Target, an oxidoreductase from Hyphomicrobiales (possibly a single domain): MKKLDFSLFGRVALVTGASRGIGYHLALELAKRSAHIIALARTISGLTKLDKQIRKKGACATLIPIDLHHMENIDALAISISQHWKKLDIMIANAGILGTLSPIAHIENKVFEDVFQINLISQWRLMKAFEPLLRKSDAGRAIFLSSSVAHVARAFWGPYAASKAALEIISRCWAEELKQTPIKINCVDPGATRTAMRAQAMPGEDLETLPPPQEVAAKIAHLFSPDLKETGKLFNVRKNRFMDYHAPN

Starting binder, a 123-residue nanobody: QVQLVESGGGLVQAGGSLRLSCAASGRTISDFSVGWFRQAPGKERESVAAIVRILNTTHYADSVKGRFTISRDNSKNTVYLQMNSLKPEDTAVYYCAADRFGLLNISGGEAYWGQGTQVTVSS

Predicted starting complex, target first:
Amino acid sequence: MKKLDFSLFGRVALVTGASRGIGYHLALELAKRSAHIIALARTISGLTKLDKQIRKKGACATLIPIDLHHMENIDALAISISQHWKKLDIMIANAGILGTLSPIAHIENKVFEDVFQINLISQWRLMKAFEPLLRKSDAGRAIFLSSSVAHVARAFWGPYAASKAALEIISRCWAEELKQTPIKINCVDPGATRTAMRAQAMPGEDLETLPPPQEVAAKIAHLFSPDLKETGKLFNVRKNRFMDYHAPN
Amino acid sequence: QVQLVESGGGLVQAGGSLRLSCAASGRTISDFSVGWFRQAPGKERESVAAIVRILNTTHYADSVKGRFTISRDNSKNTVYLQMNSLKPEDTAVYYCAADRFGLLNISGGEAYWGQGTQVTVSS
Repeated sequence: MKKLDFSLFGRVALVTGASRGIGYHLALELAKRSAHIIALARTISGLTKLDKQIRKKGACATLIPIDLHHMENIDALAISISQHWKKLDIMIANAGILGTLSPIAHIENKVFEDVFQINLISQWRLMKAFEPLLRKSDAGRAIFLSSSVAHVARAFWGPYAASKAALEIISRCWAEELKQTPIKINCVDPGATRTAMRAQAMPGEDLETLPPPQEVAAKIAHLFSPDLKETGKLFNVRKNRFMDYHAPN
Repeated sequence: QVQLVESGGGLVQAGGSLRLSCAASGRTISDFSVGWFRQAPGKERESVAAIVRILNTTHYADSVKGRFTISRDNSKNTVYLQMNSLKPEDTAVYYCAADRFGLLNISGGEAYWGQGTQVTVSS
């Protein structure tokens, strides 16, 4: 049997977008390490499938169907976590939507607003609601799923790319504010991954040429470690390393 | 500690209706997330409907949306499942559950379960 590199026994982890794709497999990586998983997703059926697999690994989950358009739900969740667990050790902000790929000038107002609401504003509300709980952990971790389009402009990807770029910079500001704490805050560029979102974005692409989300999640998992040193950085899954941010010159 | 007792199951023809009741004693049901689960022979237990207390929201499995309605009556300390347009695929033992935090966590220690009530839908 392979021995895992660290344990998360006694730690509580929150995962958004947990019912499919990378978030689902990140929840399983947490379960392998004995964390308690608070799994957020919109559908009961997706959460129930995840719960079955978490139980097979000998771990426990709390399953919460939630619509991140309703910000009051985030505040209520934070209160309940504080009352029940007294802390939060790991926050994985994986929920996101693609929106519509189209010329900037043709994007419908509602589409643009929805992308920013889910990919940015709800993520900021997670930071706001959960910072006090992360401060109660001896090794708090916040992980935000981003994209290469946050740094490399691509025609027709405007709202999604802008939302991820904004997410990256606000996460970096948060890391600077917390650098005197044990909390580590990093973004992840997972690369092109065999997911429903990738199929939506690139319908002609052969998905079998892409790494499965299990493989991507396994490479991200070291960011959960209580021994992690890196903060305010971008972990690039394809290159399997942390990247530094640089000002334009 | 809360105790849950289901009732209202039985045999019904396809297209018919049943209302399941889950009476709680020992604690006030409004302190909990509550839900209905079902288990058909040879199948895993699955969530059917839930009221999630911390969010004050209701949720349904896709297979029952539009046909089933979960509700509760706090004055009677009871949770209901109204099941309309029943199909043979709805045949199962139905369980009521209460969980202080998240009802979909069925791994055990903080969830309370009823004994189950059989629902059989004949074609």

The site on the target comprised a helical stretch from I44 to R55, a strand from C60 to P65, a second helical stretch from N73 to W85, and adjoining loop residues. Numbering runs sequentially along each chain and follows no antibody scheme.

All structures and binding effects here were computed, and none was tested experimentally. Each step changed the current lead, meaning the best binder up to that point, and was compared with it. The first lead was the starting nanobody, which the modeling could not place reliably on the target.

## Step 1: F101R+L104I

In CDR3, a phenylalanine became a positively charged arginine and a leucine became its isomer. Neither old residue had known contacts. The variant was predicted to bind about as well as the current lead and was not kept. It too lacked a reliable pose, leaving no contacts to interpret.

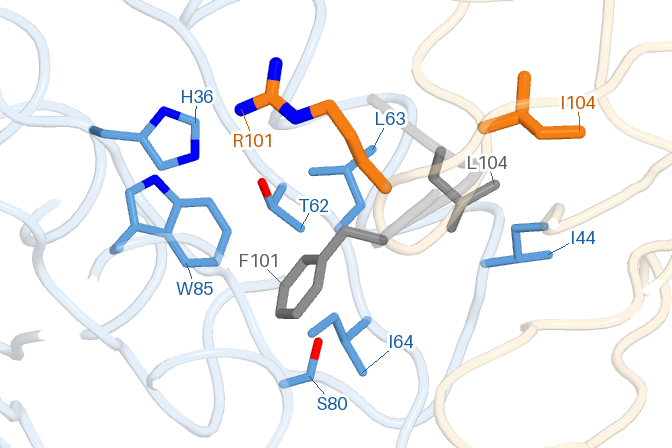
F101R+L104I near target I44, T62, L63, I64 and W85, with old side chains gray, new ones orange and target residues blue. In every panel, a dashed line is a polar contact in that particular model; the text follows the consensus of the predictions, so the two can differ.

## Step 2: F101Q

The same phenylalanine, still without defined partners, became a neutral, polar glutamine. Following F101Q, binding was expected to stay about level, and the lead remained. The pose was again uncertain, so the tie said little about what this position would need in a settled interface.

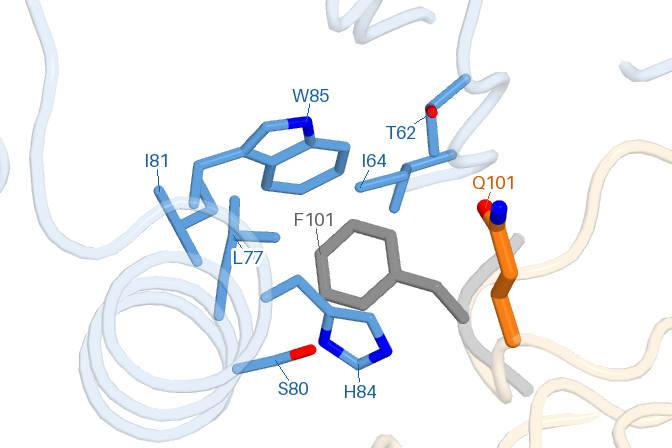
F101Q near target T62, I64, L77, H84 and W85.

## Step 3: F101K+L104F

This step put lysine at binder position 101 and an aromatic ring at 104, where no contacts had been established. The variant showed a predicted loss of affinity and was dropped. With no dependable pose, the loss could not be assigned to the charge or the added bulk.

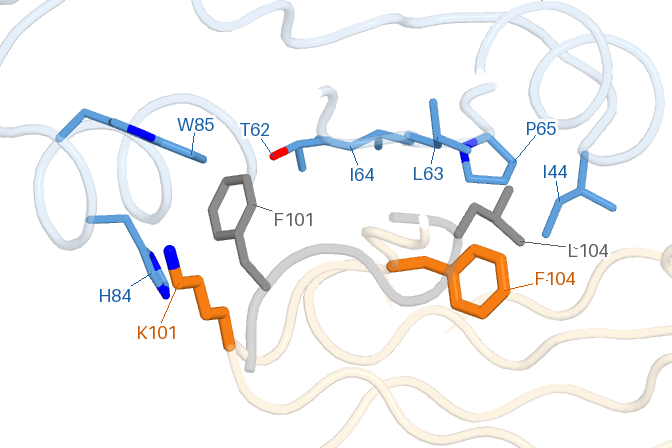
F101K+L104F near target I44, T62, L63, P65 and W85.

## Step 4: G102K+I106K

Lysines replaced a flexible glycine and a hydrophobic isoleucine in CDR3, neither with an assigned partner. Modeled engagement of the target fell relative to the current lead, which stayed. Restricting the backbone or adding positive charge might have been responsible, but the variant's placement was too uncertain to tell.

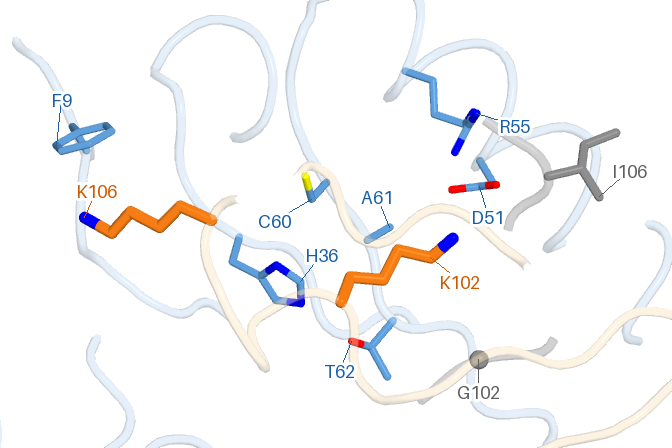
G102K+I106K near target D51, R55, C60, A61 and T62, with the old binder laid onto the new pose.

## Step 5: L104I+E110Y

L104I returned, now with a tyrosine replacing an acidic CDR3 residue. Both positions still lacked defined contacts. The binder with these changes was predicted to be comparable to the current lead and was set aside. It found no settled position on the target either.

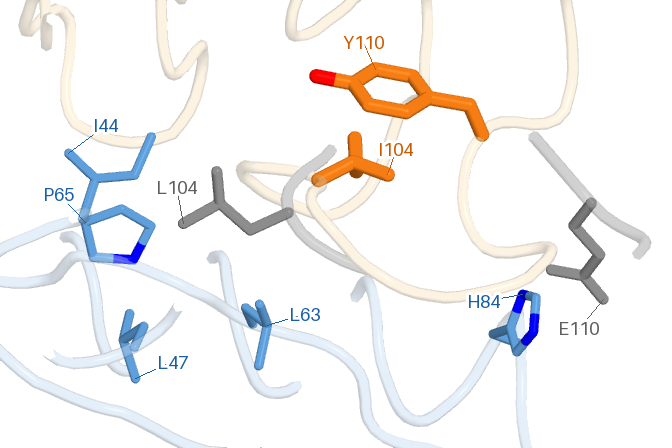
L104I+E110Y near target I44, L47, L63, P65 and H84.

## Step 6: L55I+N105V

Beta-branched hydrophobic residues replaced a CDR2 leucine and a CDR3 asparagine, whose partners were unknown. Against the current lead, the variant was predicted to bind about the same, and neither change was carried forward. The pose remained unresolved.

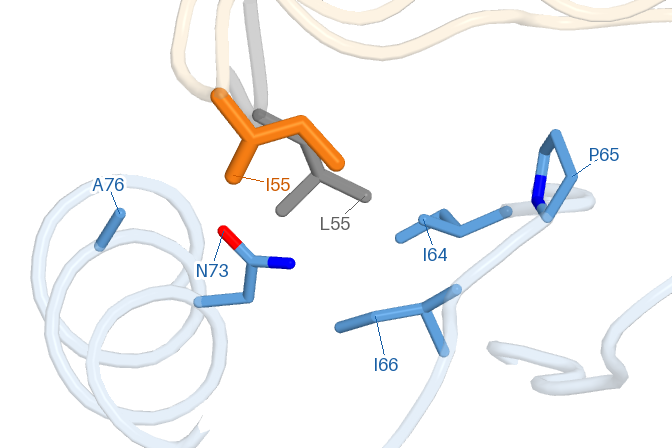
L55I near target I64, P65, I66, N73 and A76.

## Step 7: L55F

The CDR2 leucine, with no established contacts, became phenylalanine. Following L55F, the target was predicted to be bound more tightly, and the variant became the current lead.

A confident pose now emerged, with binder F55 resting against target I64, I66, N73, A76 and L77. This largely hydrophobic patch lay between the strand and the second helical stretch. A broad, flat ring probably covered it better than leucine, or the isoleucine of step 6, and so anchored the nanobody.

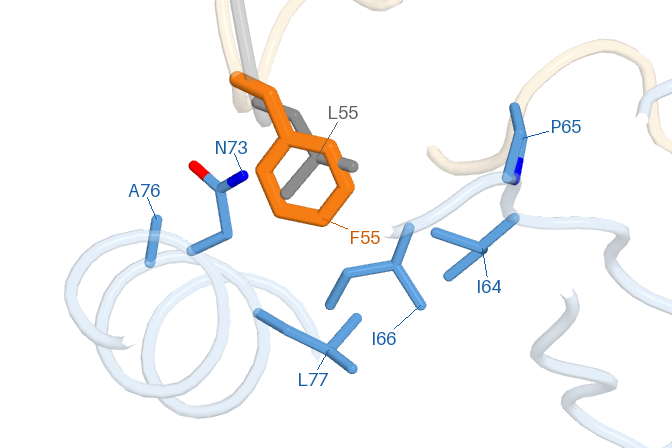
L55F near target I64, I66, N73, A76 and L77.

## Step 8: F55Y+S107P

F55Y added a hydroxyl to the ring on that patch. S107P replaced a CDR3 serine that hydrogen-bonded to target D51 and lay against target R55 and C60. Predicted affinity fell, and the lead was retained.

The pose became uncertain again. The tyrosine hydroxyl may have been poorly accommodated among nonpolar residues, while proline has neither a hydroxyl nor a backbone NH to offer an aspartate. Either change could have caused the loss.

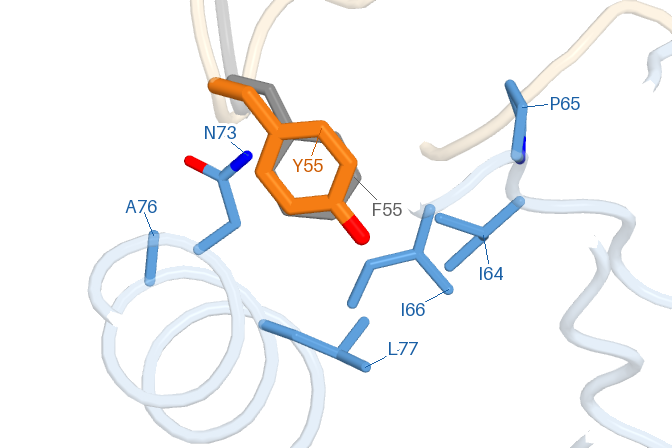
F55Y near target I64, I66, N73, A76 and L77.

## Step 9: V52D

Binder V52 in CDR2, which sat against target P65, became aspartate. Computed engagement was greatly reduced relative to the current lead, and the change was rejected.

No reliable pose survived. A proline ring offers a nonpolar surface and no hydrogen-bond donor, so a carboxylate there would likely have shed water with nothing in return.

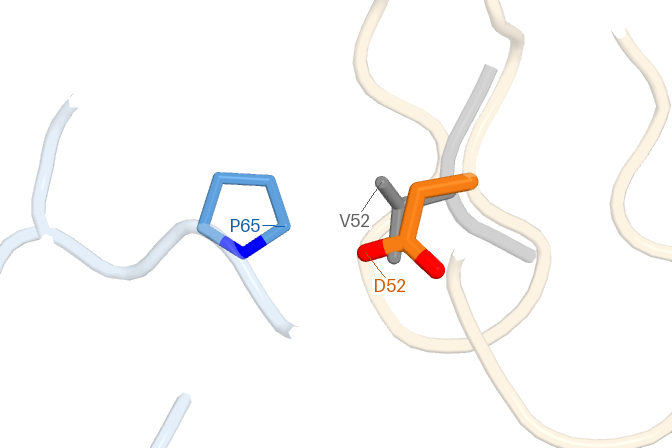
V52D beside target P65.

## Step 10: L104P+G108S

Both changes fell on lightly engaged CDR3 residues: L104 grazed target L63, and G108 grazed target C60 and A61. The binder with L104P+G108S was predicted to be stronger and became the current lead.

Binder P104 had no persistent target contact, and S108 only brushed target A61. The clearer difference was at the unchanged binder N105, which gave up a hydrogen bond to target T62, formed one to D51, and settled against D51 and L63. Adding a proline and removing a glycine both restrict a backbone, so the pair may have helped by shaping the loop. Their separate contributions were not tested.

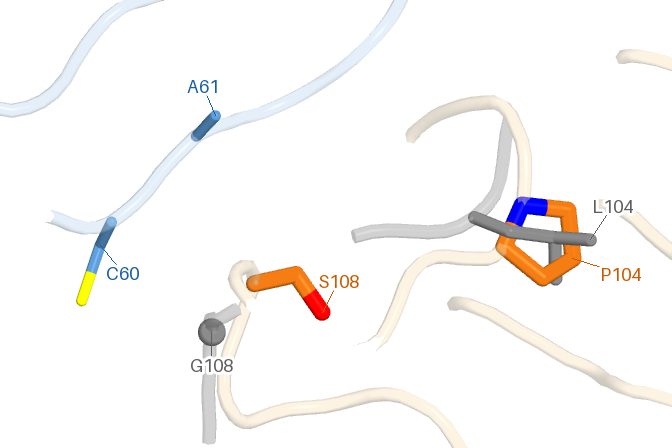
L104P+G108S near target C60 and A61.

## Step 11: I54K+F101W

Binder I54 in CDR2 touched target L77, while binder F101 nestled among target T62, I64, L77, S80, I81 and W85. They became lysine and tryptophan, respectively. The variant was predicted to bind far more weakly than the current lead and was discarded.

It could no longer be placed with confidence. Lysine may have brought an unpaired charge against a leucine, or tryptophan may have been too large for the space phenylalanine occupied. The paired changes left both explanations open.

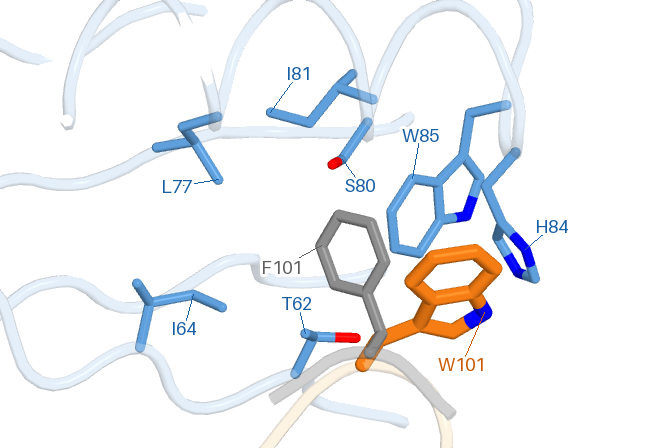
F101W near target T62, I64, L77, S80, I81 and W85, with the variant laid onto the earlier design's pose.

## Step 12: N105S

Binder N105 hydrogen-bonded to target D51 and the backbone of A61, and lay against D51 and L63. It was shortened to serine. Following N105S, predicted binding was much stronger, and this variant became the current lead.

S105 kept both hydrogen bonds and the contact with L63. New hydrogen bonds appeared in the framework, from the backbone of binder R45 to target K52, and from binder S47 to target T48 and the backbone of target I44. The smaller side chain plausibly met the same polar needs while letting the nanobody body sit closer to the helix.

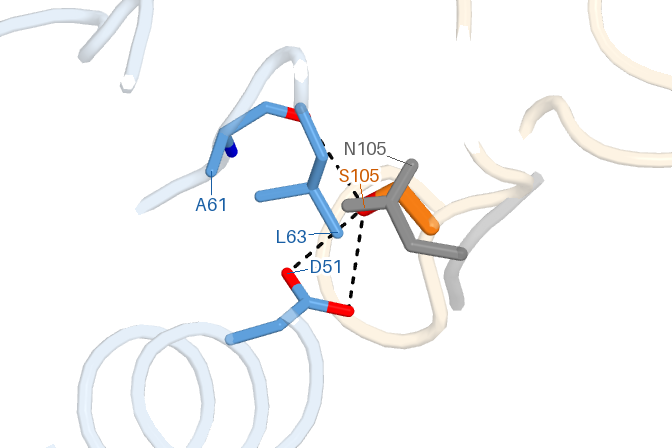
N105S near target D51, A61 and L63.

## Step 13: E110Y

Binder E110, which made no lasting contact with the target, became tyrosine, this time as a lone change. The result was a large predicted loss of affinity, and the lead stood.

The variant had no dependable pose. Direct contacts did not explain this, though an effect on CDR3 conformation was possible. The same change had seemed harmless alongside L104I in step 5, but that lead had no settled pose to lose.

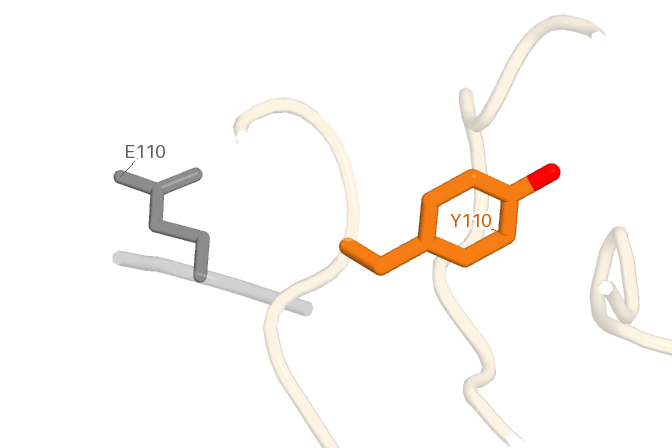
E110Y with the variant laid onto the earlier design's pose and no target residue close enough to be drawn.

## Step 14: L103Y

Binder L103 in CDR3 lay against target I44, L63 and P65 and shared a backbone-to-backbone hydrogen bond with L63. It became tyrosine. Modeled engagement was reduced relative to the current lead, so leucine stayed.

Y103 kept the same partners and the backbone bond, but the hydrogen bond between binder S47 and target T48 disappeared. The larger ring may have nudged the framework away from the helix.

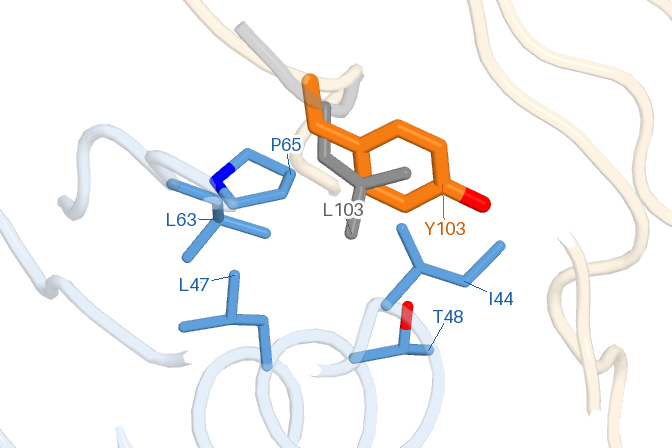
L103Y near target I44, L47, T48, L63 and P65.

## Step 15: L103G

Glycine removed the same leucine's side chain from its place against target I44, L63 and P65. The binder with L103G was predicted to be far weaker than the current lead and was not kept.

G103 only skimmed target L63 and I64. The backbone bond to L63 was gone, as were the framework hydrogen bonds to target I44, T48 and K52. Together with step 14, this suggested that leucine was well sized to fill the hydrophobic space and hold both loop and framework in position.

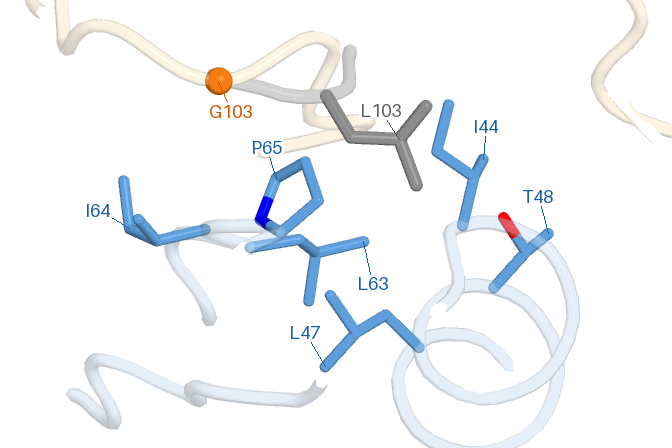
L103G near target I44, T48, L63, I64 and P65.

## Step 16: F55N

Binder F55, still against target I64, I66, N73, A76 and L77, became a small, polar asparagine. The variant was predicted to bind more weakly than the current lead, and phenylalanine was retained.

N55 hydrogen-bonded to the backbone of target P65 and touched N73, but lost the hydrophobic partners. The new bond apparently did not make up for leaving that patch uncovered.

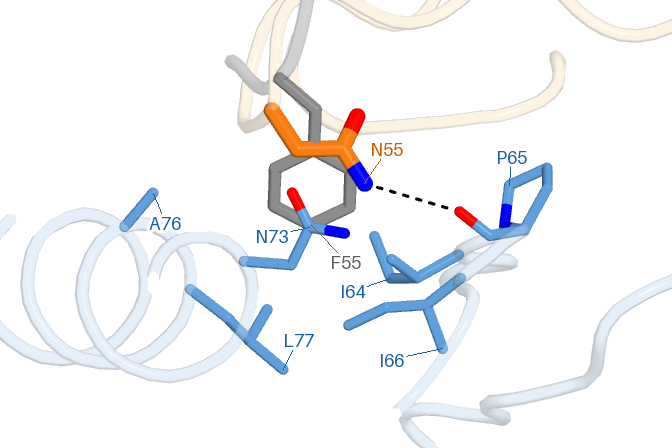
F55N near target I64, P65, I66, N73, A76 and L77.

## The resulting binder

The best design came from step 12 and carried L55F+L104P+N105S+G108S. It was predicted to bind far better than the starting nanobody, with a confidently modeled interface.

Final sequence: QVQLVESGGGLVQAGGSLRLSCAASGRTISDFSVGWFRQAPGKERESVAAIVRIFNTTHYADSVKGRFTISRDNSKNTVYLQMNSLKPEDTAVYYCAADRFGLPSISSGEAYWGQGTQVTVSS

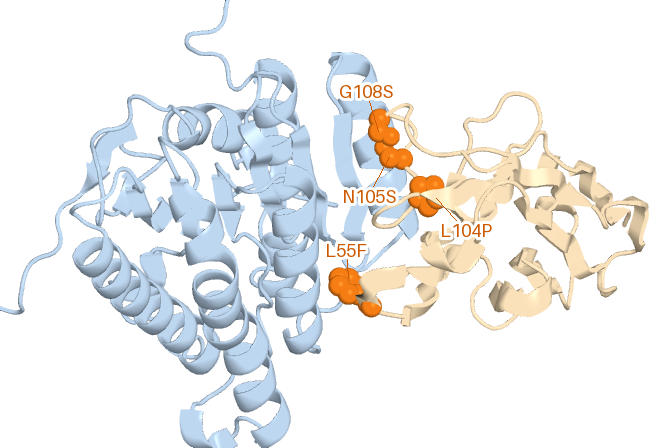
The whole final complex, with the target pale blue, the binder pale orange and the side chains that differ from the start shown as orange spheres.

## What the target wants

The predictions favored hydrophobic coverage on and beside the target strand. Phenylalanine was the best residue tried at binder position 55, facing target I64, I66, A76 and L77. Leucine was preferred at 103, against target I44, L63 and P65, where it also paired with the strand backbone. Nonpolar binder V52 and I54 covered target P65 and L77. Binder F101 finished against target T62, H84 and W85, although it was never changed alone in a settled pose.

Around target D51, the models favored small hydrogen-bonding residues. Binder S105 and S107 each linked D51 with the backbone of target A61, and the backbone of binder I106 also bonded to D51. P104 and S108 were favored as a pair, probably for loop shape. Outside CDR3, binder E44 formed a salt bridge with target K52, R45 and S47 hydrogen-bonded to the same helix, and H59 rested on target I44 and P65. Those last four positions were never varied.

The predictions argued against a negative charge at binder position 52, a small polar residue at 55, and either tyrosine or glycine at 103. F55Y+S107P and I54K+F101W were disfavored as pairs. They also favored keeping binder E110, which mattered to the modeled complex despite having no steady contact with the target.